The starting design is an 85-residue minibinder that sits against a bacterial DUF3800 domain-containing protein through a short strand, two helices and their adjoining loops. All structures and outcomes described here are computed, and none has been measured in the laboratory.

Target sequence: MPMIPFMQRFPDLAARETRSVTVAGRTDIPDGEYGFLELFCDETGCDCRRAMIVVLRSDTKLNKIWASINYGWESLEFYKRWGGAWVDSSTAKGPFLDPLNPQTPYSPALLNLFRFLLQSPEYAQRIQTHYRIFRQTVDDSSANSALRHAAQPGHSNRHFKTR

Starting binder sequence: QDRVNQNDKKPSRQNLKFILWFARILVAAEARRRRNGDDDGGDGLSHYRGDPDIFAITFERLLELAGASPEEIAEERREFEELRQ

The predicted pose of the binder on its target:
Amino acid sequence: MPMIPFMQRFPDLAARETRSVTVAGRTDIPDGEYGFLELFCDETGCDCRRAMIVVLRSDTKLNKIWASINYGWESLEFYKRWGGAWVDSSTAKGPFLDPLNPQTPYSPALLNLFRFLLQSPEYAQRIQTHYRIFRQTVDDSSANSALRHAAQPGHSNRHFKTR
Amino acid sequence: QDRVNQNDKKPSRQNLKFILWFARILVAAEARRRRNGDDDGGDGLSHYRGDPDIFAITFERLLELAGASPEEIAEERREFEELRQ
């Protein structure tokens, strides 16, 4: 399931509204500034209401991902309906470290830091607002593409298969 | 002690650094997949996708808005071109 950075479609908002945290004096996370970047699914018609959060650290010369976090803000009942028998609703809801994406030994502590950040209602709402406007552009673009592709048969956006 | 950084009115130079770093990671991964013929199953980055052309155009504008010098912008352009190979 490909995840697209919020910054790709909304670079101005991402530059203003991406959450970051300066960490100092902890024993479980190295000192530094950490950014919590957002990615969303761009699959047409998807109603997943989830984000991938990618954590970067500002003061390394190695551009690496420090944690990859799945986060869904709806109820467990929503994710049971969304995923059916194929998806564990607890891991679909999260927040949860994504085992298929990059992690470091610091990822568990960074996940706890993300959980702390979510205690801010404004931050939790911001992620949901970013998702909603991202989905609007994806779904609007697909409607326009479908109109254009009705005149040019043979196009399909179904070349990914989830397990 | 942790301090949450909340500047919502202007593009943050630190957020631009995070954005540029992530864009570089994604562009390098795409270039590697093109060189090696890998599809979605080749590495740990196959789920994270980005368009190198959009990143190059968009981030030059954002760097200008955040007050980057023409030299800084040219440096970023060179780095993206190297990563796309």

The binder's N-terminal segment pairs with the target backbone at Ser20 and Thr22. Its first helix lies across target residues including Met7, Ala15, Leu37 and Leu56. The following loop runs past the target's Met3 and Asn101, and the second helix meets the target's Gln8, Pro11 and Asp12. Each variant is built on and compared with the incumbent, the best design so far.

Ile19Val with Gly44Arg is predicted to render the binder far less sticky toward the target. Ile19, in the first helix, rests against the target's Met7, Ala14 and Ala15, while binder loop residue Gly44 only grazes the surface. The variant has no reliable pose, so lost hydrophobic bulk and lost loop flexibility both remain possible causes.

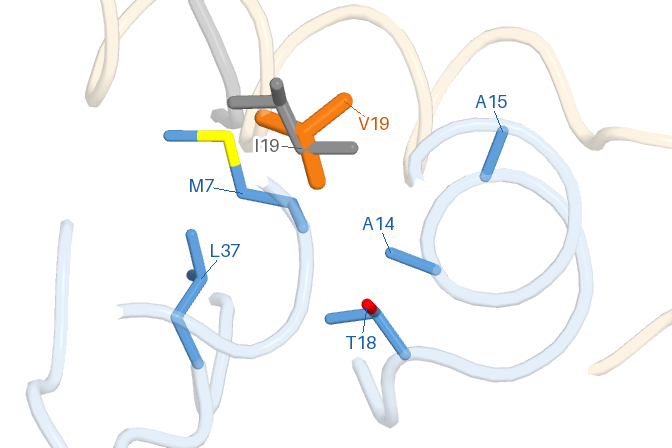
Ile19Val is shown near target Met7, Ala14 and Ala15, with the old side chain gray, the new one orange and target residues blue. Only one of the repeated predictions is pictured each time, with dashes for its possible hydrogen bonds; only those that persist from model to model count as bonds in the text.

With Pro11Thr and Ile25Leu, predicted engagement of the target is essentially unchanged, and the incumbent stays. Binder position 11 gives up packing against target Arg16, and position 25 loosens from target Asn63 and Lys64. The binder's strand also loses contacts, and it is unclear why these losses cost so little.

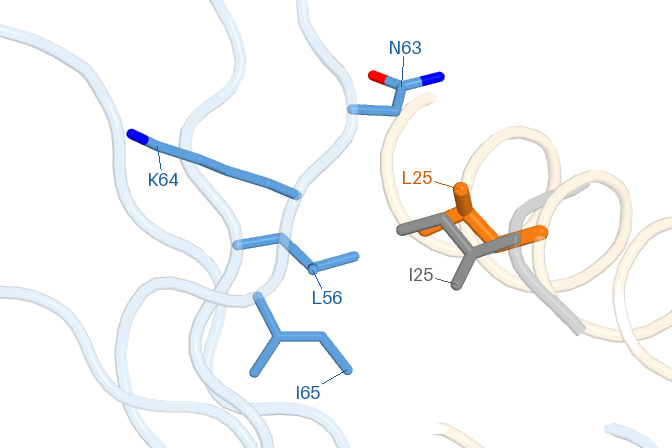
Ile25Leu is shown with target Leu56, Asn63, Lys64 and Ile65.

The binder carrying His47Gly and Tyr48Phe underperforms the incumbent in modelled binding. In this loop, glycine keeps the backbone hydrogen bond to target Met3 but loses histidine's contacts with target Leu100 and Asn101. Phenylalanine preserves tyrosine's packing but lacks the hydroxyl that bonds to target Ser68. The two effects cannot be separated.

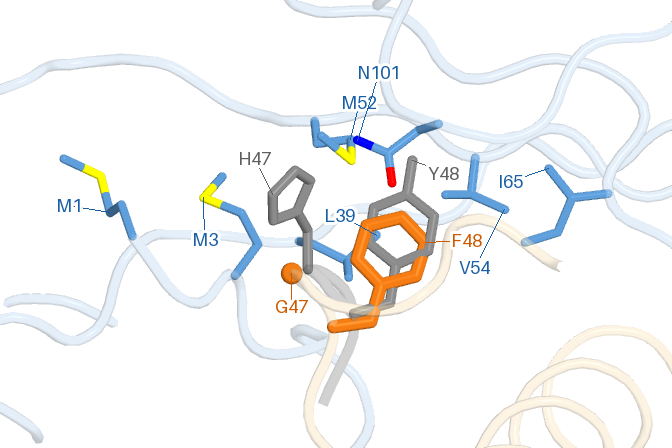
Tyr48Phe and His47Gly appear with target Met3, Leu39, Met52 and Asn101.

With Phe22Tyr and Leu65Gly, predicted binding drops sharply, and no dependable pose emerges. The binder's Phe22 occupies a nonpolar patch that includes target Met7, Leu37, Leu39 and Val54, where a hydroxyl may be costly to bury. Binder Leu65 scarcely reaches the target, but glycine there could destabilize the second helix.

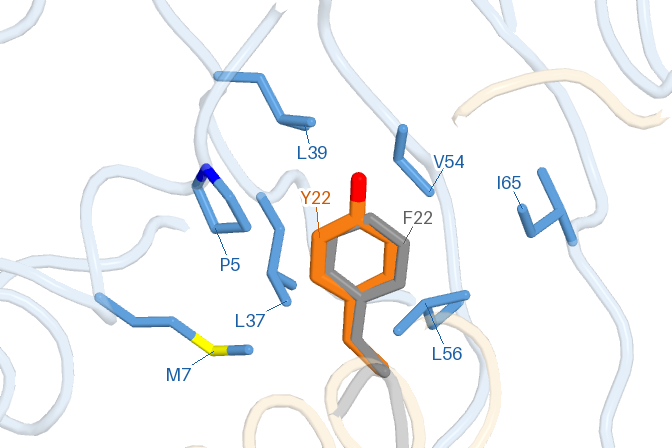
Phe22Tyr is shown among target Pro5, Met7, Leu37, Leu39, Val54 and Leu56.

Next to the incumbent, the variant with Leu16Ile and Tyr48Arg is predicted to bind far worse. Its placement is uncertain, but arginine would bring a charge to where tyrosine meets the target's hydrophobic Leu39, Met52 and Val54. Changing binder Leu16, which leans on target Ala15, may also contribute.

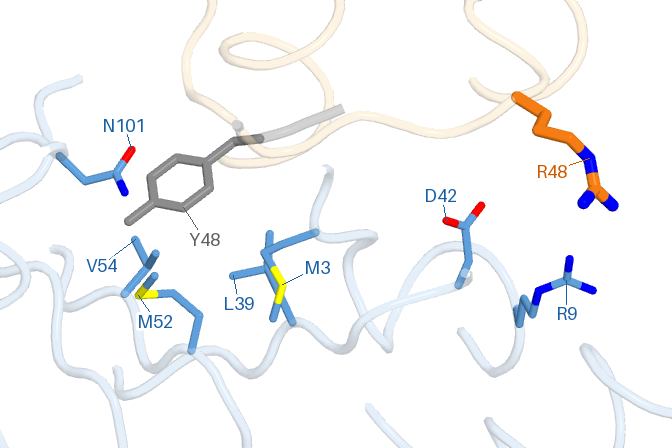
Tyr48Arg, laid onto the incumbent's pose, is shown with target Leu39, Met52, Val54 and Asn101.

Given Phe22Ile and Tyr48Arg, the variant is expected to fall far short of the incumbent in binding. It too cannot be placed with confidence. The recurrence casts suspicion on arginine at binder position 48, although removing the aromatic ring at position 22 could be damaging in itself.

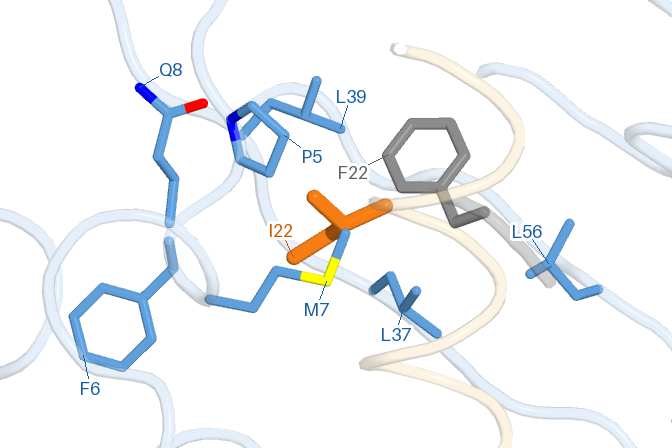
Phe22Ile, laid onto the incumbent's pose, is shown with target Pro5, Met7, Leu37 and Leu39.

Trp21Gln with Tyr48Ile is predicted to make the binder stickier, and this variant becomes the incumbent. Tryptophan lies against target Arg57, Ser58 and Asn63, whereas glutamine hydrogen-bonds to the target backbone at Arg57 and Leu62, plausibly suiting this polar edge. Isoleucine retains packing with target Leu39, Met52 and Asn101, so the bond to target Ser68 appears dispensable. Either substitution could supply the gain.

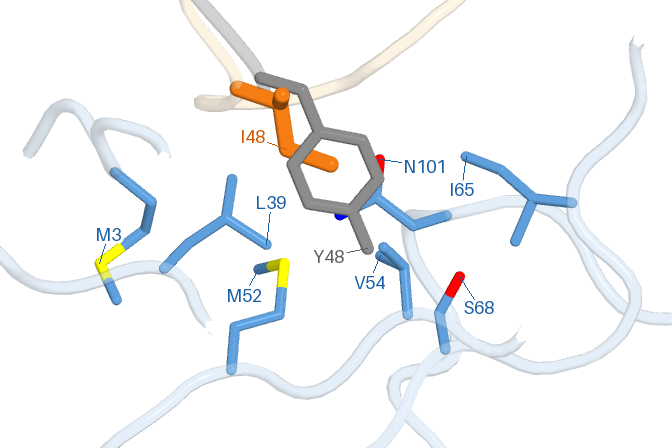
Tyr48Ile is shown with target Leu39, Met52, Ser68 and Asn101.

With Arg3Thr and Thr58Val, computed engagement holds about level, and the pair is not kept. Binder position 3 bonds to target Thr22 through its backbone, which threonine does equally well. Valine, similar in shape to the threonine it replaces, still contacts target Pro11.

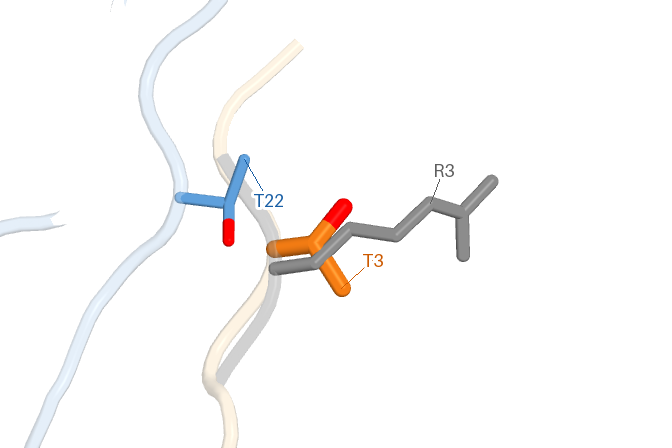
Arg3Thr is shown beside target Thr22.

The binder carrying Ile19Lys and Leu83Ser greatly underperforms the incumbent in predicted binding. No trustworthy pose is available. Binder Leu83, in the third helix, has no steady target contact, so the likelier cause is lysine's charge beside the target's nonpolar Met7, Ala14 and Ala15.

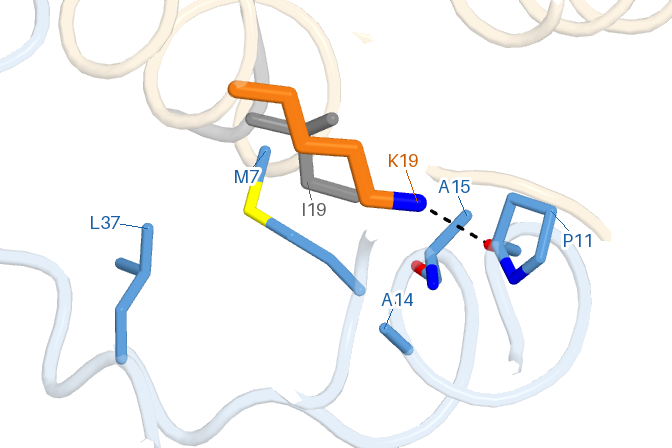
Ile19Lys appears with target Met7, Ala14, Ala15 and Leu37.

With Ile48Leu and Asp51Thr, modelled binding goes down. Leucine still reaches target Leu39 and Met52 but not Asn101, and binder position 51 loses its backbone hydrogen bond to target Gln8. The binder's Ser46 and Arg49 also lose backbone bonds, suggesting that the whole loop seats less well.

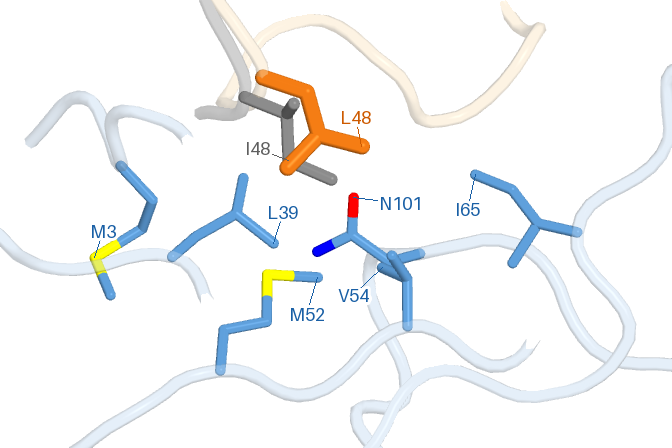
Ile48Leu is shown with target Met3, Leu39, Met52 and Asn101.

Compared with the incumbent, the variant with Pro11Tyr and Asp51Ser is predicted to bind worse. Serine preserves the bond to target Gln8. Tyrosine exchanges contact with target Arg16 for packing and a hydrogen bond at target Asp12, while binder Ser12 loses its backbone bond to target Ala15. Proline may help shape this loop, but threonine is tolerated there, so tyrosine's bulk or the serine substitution is the more plausible cause.

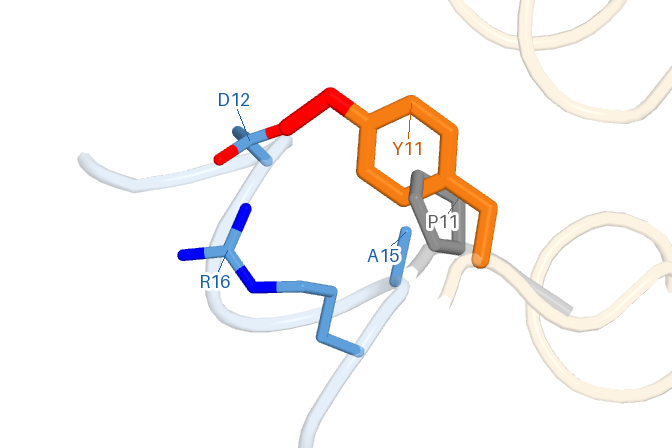
Pro11Tyr is shown with target Asp12, Ala15 and Arg16.

Given Lys17Arg and Phe55Leu, the variant is expected to surpass the incumbent in binding, and both are carried forward. Arginine hydrogen-bonds to the backbone of target Ser58, a residue that lysine merely rests against. In the second helix, leucine maintains phenylalanine's contacts with target Met7 and Gln8 using less bulk. Binder Leu16 and Leu26 regain packing, though binder Gln21 loses some contacts, and neither substitution can be credited alone.

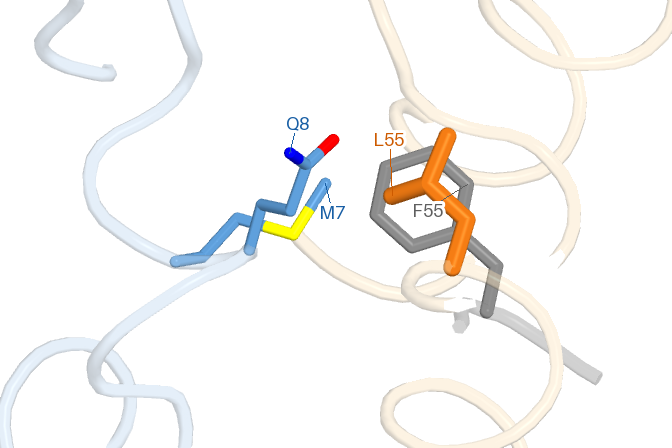
Phe55Leu appears beside target Met7 and Gln8.

Arg3Thr with Phe18Leu leaves the binder's predicted stickiness about the same, so the incumbent stands. The backbone bond to target Thr22 again survives. Leucine loses the ring's reach to target Ser20, Glu33 and Tyr34 but still covers target Gly35, Leu37 and Leu56 through Ser58, which may be the part that matters.

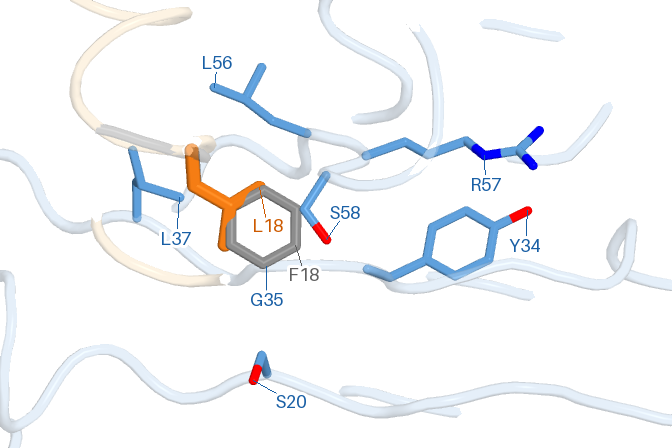
Phe18Leu is shown with target Tyr34, Gly35, Leu37 and Leu56.

With Asp8Ser and Asn15Thr, predicted engagement persists much as before, and neither is retained. Serine forfeits a salt bridge to target Arg126. Threonine stays against target Ala15 and Thr18 without asparagine's hydrogen bonds to their backbone. These polar links seem to add little net benefit, perhaps because water competes for them.

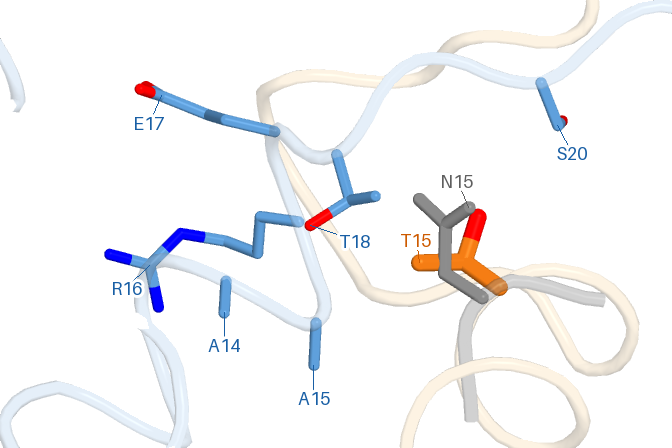
Asn15Thr is shown with target Ala15, Arg16, Thr18 and Ser20.

The binder carrying Ile19Leu and Thr58Val outperforms the incumbent in predicted binding and replaces it. Leucine keeps contact with target Met7, Ala14 and Ala15 and adds target Leu37. Valine packs against target Gln8 and Pro11, giving up threonine's hydrogen bond to the former and its contact with target Met7. Because Thr58Val is neutral alongside Arg3Thr, leucine's fit is the likelier source of the gain, although the backgrounds differ.

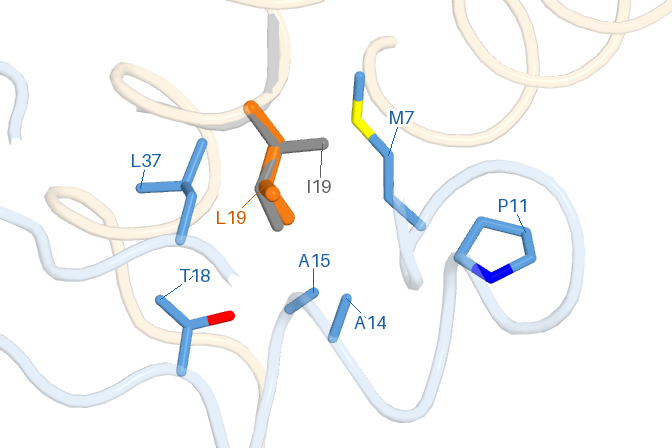
Ile19Leu is shown with target Met7, Ala14, Ala15 and Leu37.

This variant is the best overall and is predicted to bind far better than the start. It combines Lys17Arg, Ile19Leu, Trp21Gln, Tyr48Ile, Phe55Leu and Thr58Val.

Final binder sequence: QDRVNQNDKKPSRQNLRFLLQFARILVAAEARRRRNGDDDGGDGLSHIRGDPDILAIVFERLLELAGASPEEIAEERREFEELRQ

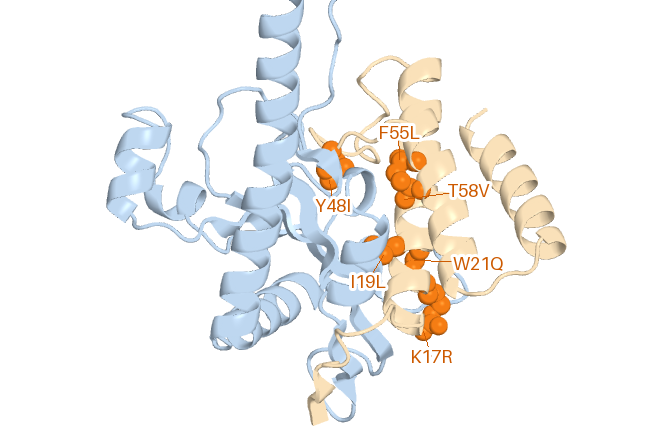
The final complex is shown with the target pale blue, the binder pale orange and side chains that differ from the start as orange spheres.

The predictions favor a binder that covers this target's hydrophobic surface with well-fitted nonpolar side chains: leucine at binder position 19 between target Met7, Ala15 and Leu37, phenylalanine at 22 over the neighboring strands, and isoleucine at 48 against target Leu39 and Met52. Binder position 18 accepts phenylalanine or leucine. Around this core, the favored binder has the hydrogen-bonding side chains Arg17 and Gln21 near the target's Ser58 to Asn63 loop, and aliphatic Leu55 and Val58 against target Gln8 and Pro11. The side chains at binder positions 3, 8 and 15 appear more negotiable.

Since every substitution is tested in a pair, these preferences remain inferences. Within that limit, the predictions argue against positive charge at binder position 19 or 48, a smaller side chain at 19, tyrosine or isoleucine at 22, and changes that loosen the hold of binder residues 46 to 51 on target Met3, Gln8 and Asn101.